# Designing an antibody Fv against Csm2

The target is the CRISPR system Cms protein Csm2 from Pseudomonadota: MDLSKIKFPAEAGSGIFDSVAENAAKEIRDSKVNKKTQIRKFYDELIMWNERVQHSKISKEEKYIELEPFIKMLKAKVTYAKGRGHIDEKFQSIFNHCIDQIKDAKTLQHAKLFMEAVTGYSRELEK

The starting Fv, with heavy (HC) and light (LC) chains each numbered sequentially: VH: EVQLVESGGGLVQPGGSLRLSCAASGFDIRYSRMNWVRQAPGKGLEWVGQIILLDDKSTTHYAESVKGRFTISRDDSKNSLYLQMNSLKTEDTAVYYCAREDEEDGELYMYWGQGTTVTVSS VL: DIVMTQTPLSLSVTPGQPASISCKSSQSVLFAGFGNVLNWVLQKPGQSPQRLIYEASKRLSGVPDRFSGSGSGTDFTLKISRVEAEDVGVYYCMQELKGSTFGQGTKLEIK

The two are predicted to dock like this:
């Protein structure tokens, strides 16, 4: 898919959380290499980091700066999982592109929402 | 039903070569992590190597004890895995198992064949 | 290579009693986000091996709940809460973080 369509912060009418997310889900699902439990681990970790930023007692931006290294480390983890054959280059490319666009608490939330939409469409495609 | 059937074992002299086959059924061999594992008489299990699909290419990894002598390959049209063994040594004597690892119903299963026996002796 | 060291190498247990097997790796097998890439495999007499536990503690469907795995990083344990006659065999820990390596095996026998 065209990764340039995945852009954070999301613009109104861009279709990022609907048509773009659906296309991403199809690409990830069409590969027989991608294992559902392995993909779930990345989604769950991104959610966990977003929750810690969004519910912080200090400002969200201060908390984002504190947690940014761990959020960016997800790219290394995805790369390692690909090398083990648990996920493929399509999932790696989509996920890492999302992580690359995270620069503050708002873009972190958008990345989480995008991956949540992708996961939702992936569940429909399993039918 | 997942089934793995190894064949091609036999008696061979040191320095010889042998090719093992593993016929797979019940799944598409391309998309599983496929392994060869061996067990010398009276000894424990030893991983030999694996073949996985990476970037639309087959990628292989080997234990140091067999690197450069053994080659793993796959024939997708026959749904079969192969182990080419060259420059065989007496320490290569073992039962050789084909093993499949994949996700089923959210769990990482590993299926094993019955094994085929390779004997390397003078 | 990551070396896997099991203790004990042999274990004789009265039926209904617990059993415990230790596995130590020469390097951490914990990969953050994926858990511990550590498996337990049983080879019953005259049979091919079978996986019991993956990711250190996740029991496969069909494996009795008297089997449990625990541990993290370099130190792992397989416990059988009440040993039964069908549990006889050789138990291996196995890492899959870098290639794959097995421990030496622990032979479980009934007293």
């Amino acid at each position: 898919m065209d990764l340039s369509k995945i852009k954070f912060p999301a613009e109104a009418g861009s279709g990022i959380f609907d048509s773009v997310a659906e296309n991403a889900a199809k690409e990830i699902r069409d590969s027989k290499v991608n294992k559902k439990t392995q993909i779930r681990k990345f989604y769950d970790e991104l959610i966990m980091w977003n929750e810690r930023v969004q519910h912080s007692k200090i400002s969200k931006e201060e908390k984002y700066i504190e947690l940014e290294p761990f959020i960016k480390m997800l790219k290394a983890k995805v790369t390692y999982a690909k090398g083990r054959g648990h996920i493929d280059e399509k999932f790696q490319s989509i996920f890492n592109h999302c992580i690359d666009q995270i620069k503050d608490a708002k873009t972190l939330q958008h990345a989480k929402l995008f991956m949540e939409a992708v996961t939702g469409y992936s569940r429909e495609l399993e039918k | 039903e997942v089934q793995l059937v190894e064949s091609g074992g036999g008696l061979v002299q040191p320095g010889g070569s042998l090719r093992l086959s593993c016929a797979a059924s019940g799944f598409d061999i391309r998309y599983s992590r496929m392994n060869w594992v061996r067990q010398a008489p009276g000894k424990g299990l030893e991983w030999v190597g694996q073949i996985i699909l990476l970037d639309d290419k087959s990628t292989t990894h080997y234990a140091e004890s067999v690197k450069g002598r053994f080659t793993i390959s796959r024939d997708d049209s026959k749904n079969s895995l192969y182990l080419q063994m060259n420059s065989l040594k007496t320490e290569d004597t073992a039962v050789y198992y084909c093993a499949r690892e994949d996700e089923e119903d959210g769990e990482l299963y590993m299926y094993w064949g019955q094994g085929t026996t390779v004997t390397v002796s003078s | 290579d990551i070396v896997m060291t099991q203790t004990p190498l042999s274990l004789s247990v009265t039926p209904g009693q617990p059993a415990s097997i230790s596995c130590k790796s020469s390097q951490s097998v914990l990969f953050a986000g994926f858990g511990n890439v550590l498996n337990w495999v049983l080879q019953k007499p005259g049979q091919s091996p079978q996986r019991l536990i993956y990711e250190a503690s996740k029991r496969l469907s069909g494996v009795p709940d008297r089997f449990s795995g625990s541990g993290s990083g370099t130190d792992f344990t397989l416990k059988i809460s009440r040993v039964e006659a069908e549990d006889v065999g050789v138990y291996y820990c196995m890492q899959e973080l870098k290639g794959s390596t097995f421990g030496q095996g622990t032979k479980l026998e009934i007293k």

All judgments of binding here are computed from predicted structures, so neither structures nor outcomes are measured.

## 1. HC p.Leu54Trp

HC Leu54, in CDR-H2, rests against target Lys82 and Gly83. With tryptophan here, the mutant is predicted to underperform the incumbent, the best design so far, which is currently the starting Fv. No reliable binding pose emerges, so we can only suspect that the indole is too bulky.

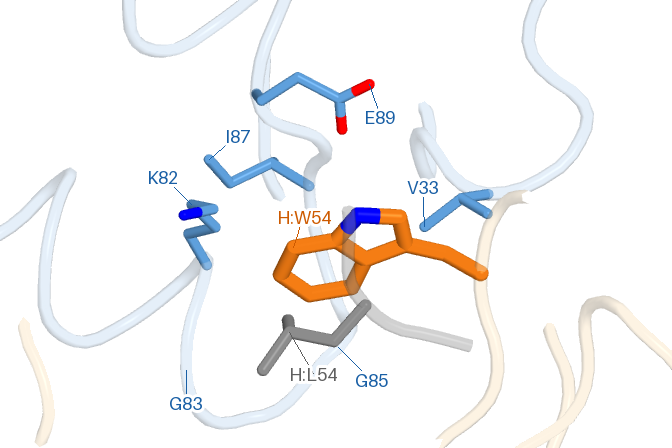
HC p.Leu54Trp near target Lys82 and Gly83, with the old side chain gray, the new one orange and target residues blue. Throughout, dashed lines are the polar contacts of just the one model drawn; the description keeps to bonds found in a majority of the models.

## 2. LC p.Phe34Thr

LC Phe34, in CDR-L1, lies against target Gln38, Lys41 and Phe42, and its backbone hydrogen-bonds to Lys41. The threonine mutant is a predicted hit comparable to the incumbent, which stays. Thr34 only grazes target Lys77 and Tyr80, suggesting that the ring's original contacts are dispensable.

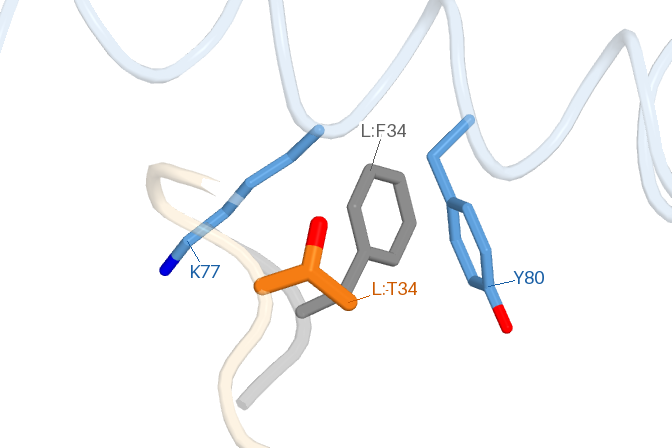
LC p.Phe34Thr with target Lys77 and Tyr80.

## 3. HC p.Leu54Tyr

Tyrosine now replaces the leucine that sits on target Lys82 and Gly83. This swap reduces predicted binding relative to the incumbent. The pose is again uncertain, but two setbacks with aromatics suggest that this spot prefers a smaller aliphatic side chain.

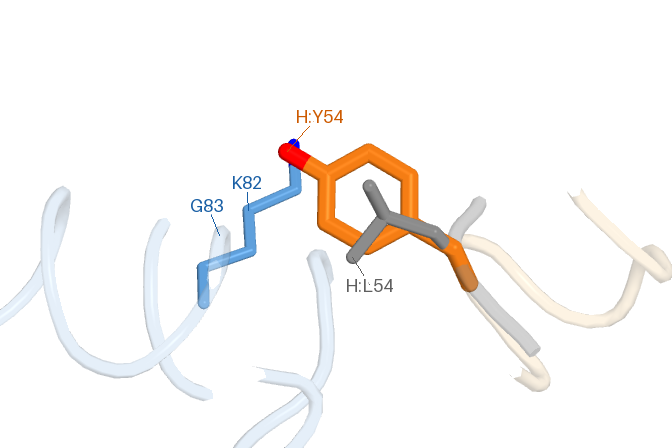
HC p.Leu54Tyr with target Lys82 and Gly83.

## 4. LC p.Phe31Leu

LC Phe31, in CDR-L1, leans on target Tyr80. If the binder takes on leucine here, its engagement is expected to be impaired. The mutant cannot be placed with confidence; plausibly, a branched side chain matches the tyrosine less well than a flat ring does.

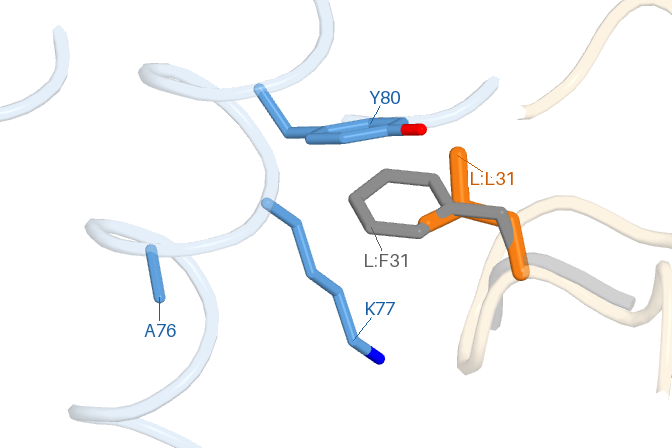
LC p.Phe31Leu with target Ala76, Lys77 and Tyr80.

## 5. HC p.Tyr31Gln

HC Tyr31, in CDR-H1, contacts target Lys32, and its backbone hydrogen-bonds to target Lys35. In predicted standing, the glutamine mutant falls below the incumbent. It has no dependable pose. Since glutamine offers the same backbone, the likelier loss is the ring's packing against Lys32.

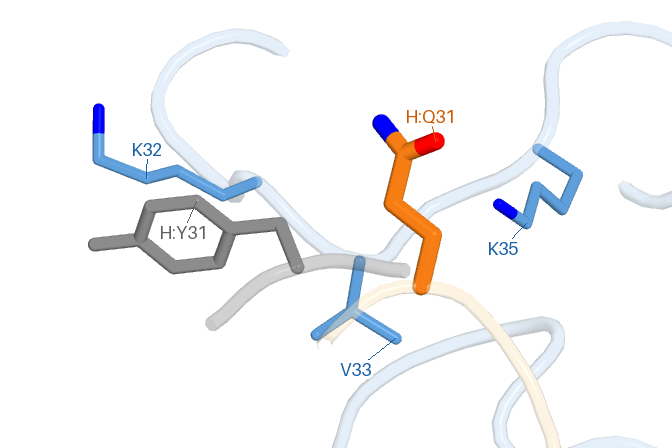
HC p.Tyr31Gln with target Lys32, Val33 and Lys35.

## 6. HC p.Leu108Asp

HC Leu108, in CDR-H3, just brushes target Gln38. With aspartate here, the binder is a far stronger predicted hit and becomes the incumbent.

Asp108 forms a salt bridge with target Arg84. Elsewhere, HC Asp55 gains packing against target Glu89, HC Glu103 against target His86 and LC Phe34 against target Ala76, while LC Glu96 loses its backbone hydrogen bond to Arg84. The gain probably comes from trading an underused hydrophobic group for a charge that complements the arginine, though the other contacts may contribute.

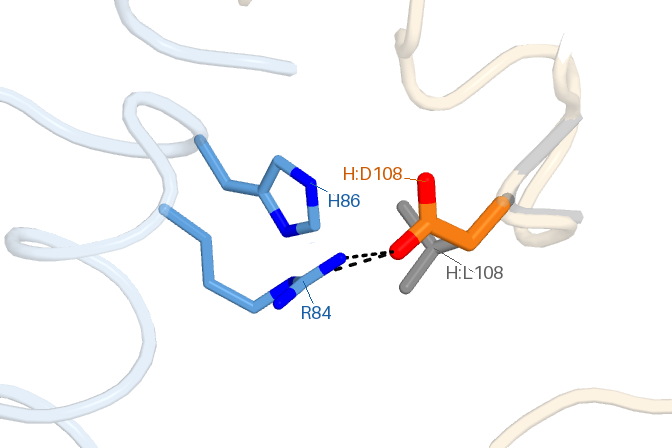
HC p.Leu108Asp with target Arg84 and His86.

## 7. HC p.Asp105Glu

HC Asp105, in CDR-H3, makes only glancing contact with target Thr37. Lengthening it to glutamate sharply reduces predicted binding. No trustworthy pose results, and so faint a contact does not explain so large a loss. The shorter acid may support the loop's shape.

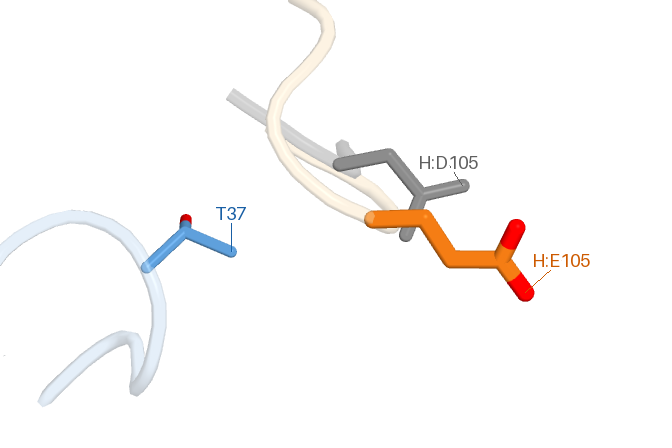
HC p.Asp105Glu with target Thr37.

## 8. LC p.Ala32Ile

LC Ala32, in CDR-L1, skims target Met73 and Ala76. If it becomes isoleucine, engagement is expected to be preserved, and the swap is not kept. Ile32 still scarcely reaches Ala76, so the extra bulk seems to find little use. HC Tyr31 picks up a backbone hydrogen bond to target Lys35, while LC Phe34 loses its packing against Ala76.

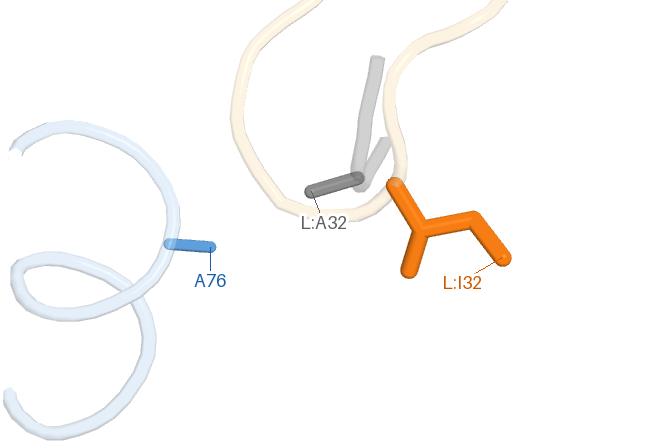
LC p.Ala32Ile with target Ala76.

## 9. LC p.Glu96Arg

In the incumbent, LC Glu96 of CDR-L3 makes a salt bridge with target Arg84. The arginine mutant is predicted to underperform by a wide margin. Its placement is unresolved, but reversing the charge presumably turns attraction to Arg84 into repulsion.

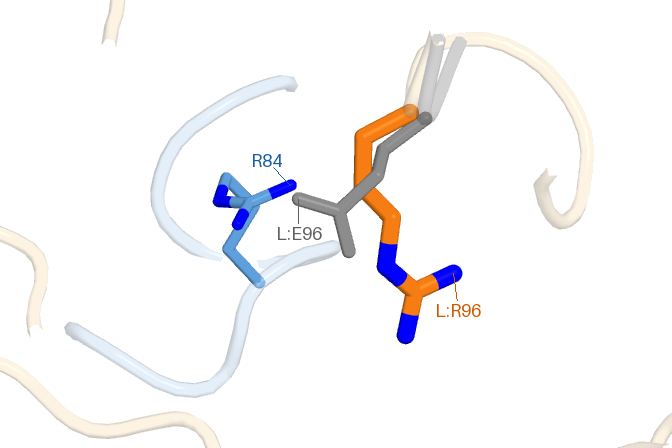
LC p.Glu96Arg with target Arg84.

## 10. HC p.Asp108Ile

Isoleucine replaces HC Asp108, another salt-bridge partner of target Arg84. This mutant is a weaker predicted hit than the incumbent. Ile108 settles against target His86, and HC Arg33 loses its hydrogen bond to the Arg84 backbone. LC Glu96 gains packing and a backbone hydrogen bond with Arg84, apparently too little to replace the ion pair.

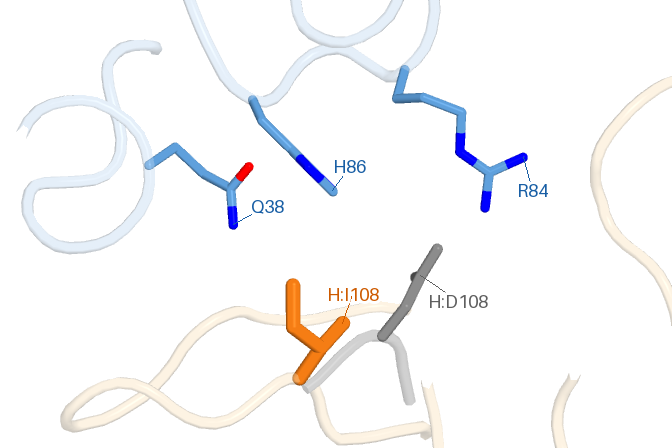
HC p.Asp108Ile with target Gln38, Arg84 and His86.

## 11. HC p.Asp108Tyr

The same aspartate, paired with target Arg84, now becomes tyrosine. The swap greatly reduces predicted binding. Tyr108 meets target His86 and the pose shifts. New hydrogen bonds reach target Lys35, Lys36 and Thr37, but HC Glu103 stops packing against His86, as does LC Phe34 against target Ala76. Accommodating the large ring probably compounds the loss of charge.

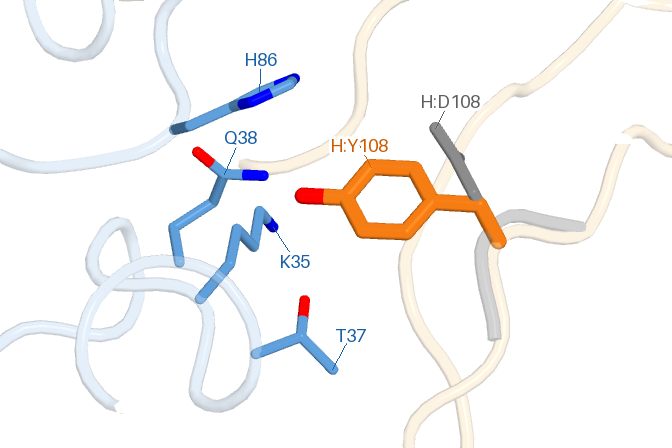
HC p.Asp108Tyr with target Lys35, Thr37, Gln38 and His86.

## 12. HC p.Asp56Ser

HC Asp56, in CDR-H2, lies near another negative charge, target Glu89. With serine in its place, modelled engagement is preserved and the incumbent stays. Ser56 hydrogen-bonds to Glu89, and the HC Gly106 backbone to target Thr37. These gains may be offset, since HC Asp55 loses its packing against Glu89 and LC Lys58 approaches the similarly charged target Lys41.

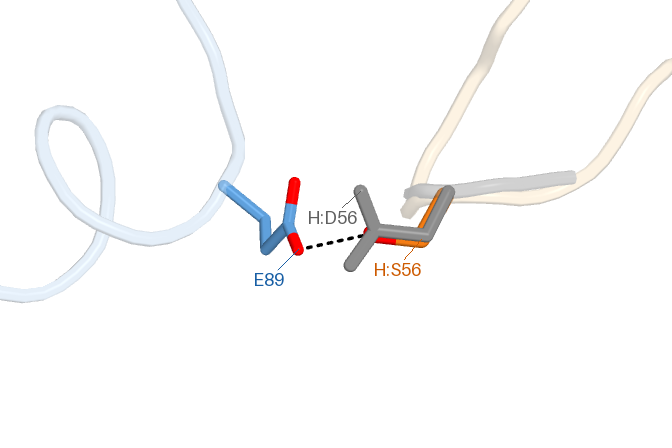
HC p.Asp56Ser with target Glu89.

## 13. LC p.Gly35Val

LC Gly35, in CDR-L1, has no consistent contact with the target. The valine mutant is predicted to far outperform the incumbent, and replaces it. Val35 nestles against target Tyr80. It likely extends the hydrophobic surface around that ring, and may also stiffen the loop.

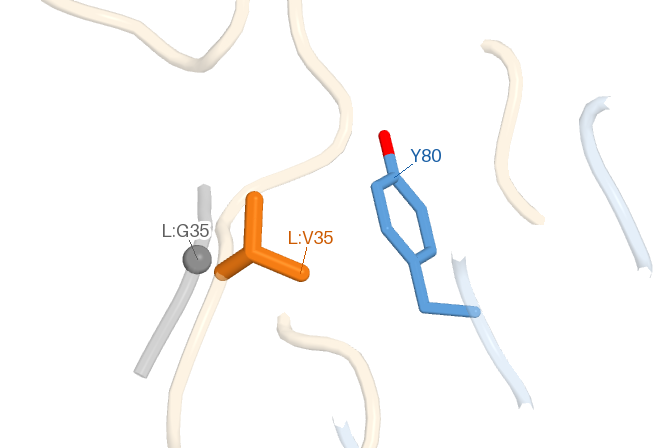
LC p.Gly35Val with target Tyr80.

## 14. HC p.Asp102Ser

HC Asp102, in CDR-H3, forms a salt bridge with target Lys35. The serine mutant is a comparable predicted hit and is not carried forward. Ser102 hydrogen-bonds to Lys35, so a neutral polar partner may suffice. Meanwhile, HC Glu103 gains packing against target Gln38, and HC Arg33 loses a hydrogen bond to target His86.

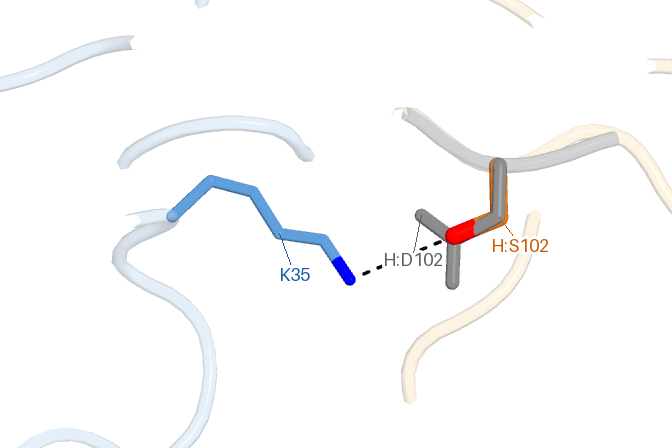
HC p.Asp102Ser with target Lys35.

## What Csm2 wants from a binder

The best design carries HC p.Leu108Asp and LC p.Gly35Val, has a confidently modelled interface, and is predicted to bind far better than the starting Fv: VH: EVQLVESGGGLVQPGGSLRLSCAASGFDIRYSRMNWVRQAPGKGLEWVGQIILLDDKSTTHYAESVKGRFTISRDDSKNSLYLQMNSLKTEDTAVYYCAREDEEDGEDYMYWGQGTTVTVSS VL: DIVMTQTPLSLSVTPGQPASISCKSSQSVLFAGFVNVLNWVLQKPGQSPQRLIYEASKRLSGVPDRFSGSGSGTDFTLKISRVEAEDVGVYYCMQELKGSTFGQGTKLEIK

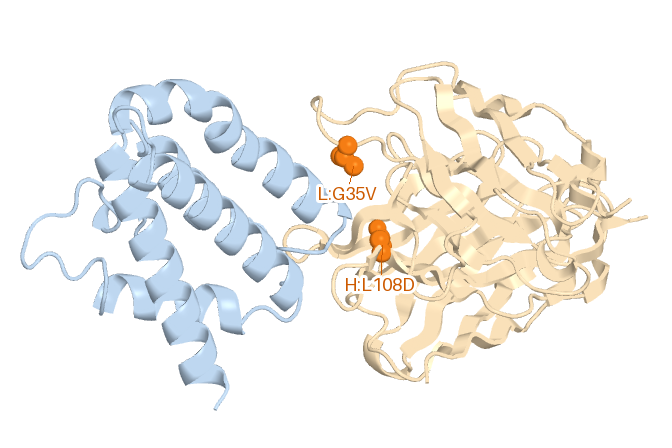
The final complex, with the target pale blue, the binder pale orange, and the changed side chains HC Asp108 and LC Val35 as orange spheres.

The predictions favor a binder built around target Arg84 and Tyr80. Arg84 calls for acids: it forms salt bridges with HC Asp108, LC Glu96 and the untested HC Glu101. Tyr80, on a helix, calls for nonpolar packing, supplied by LC Phe31, Phe34, Val35 and Val37. Here phenylalanine is favored over leucine at LC 31, and valine over glycine at LC 35.

Elsewhere, the predictions favor keeping the ring of HC Tyr31 against target Lys32, the aliphatic HC Leu54 against target Gly83, and the short acid HC Asp105. Serine at HC 56 or 102, isoleucine at LC 32 and, in the starting Fv, threonine at LC 34 are tolerated without clear benefit.

They argue against large aromatics at HC 54, a longer acid at HC 105, and hydrophobic or positive replacements for the acids facing target Arg84.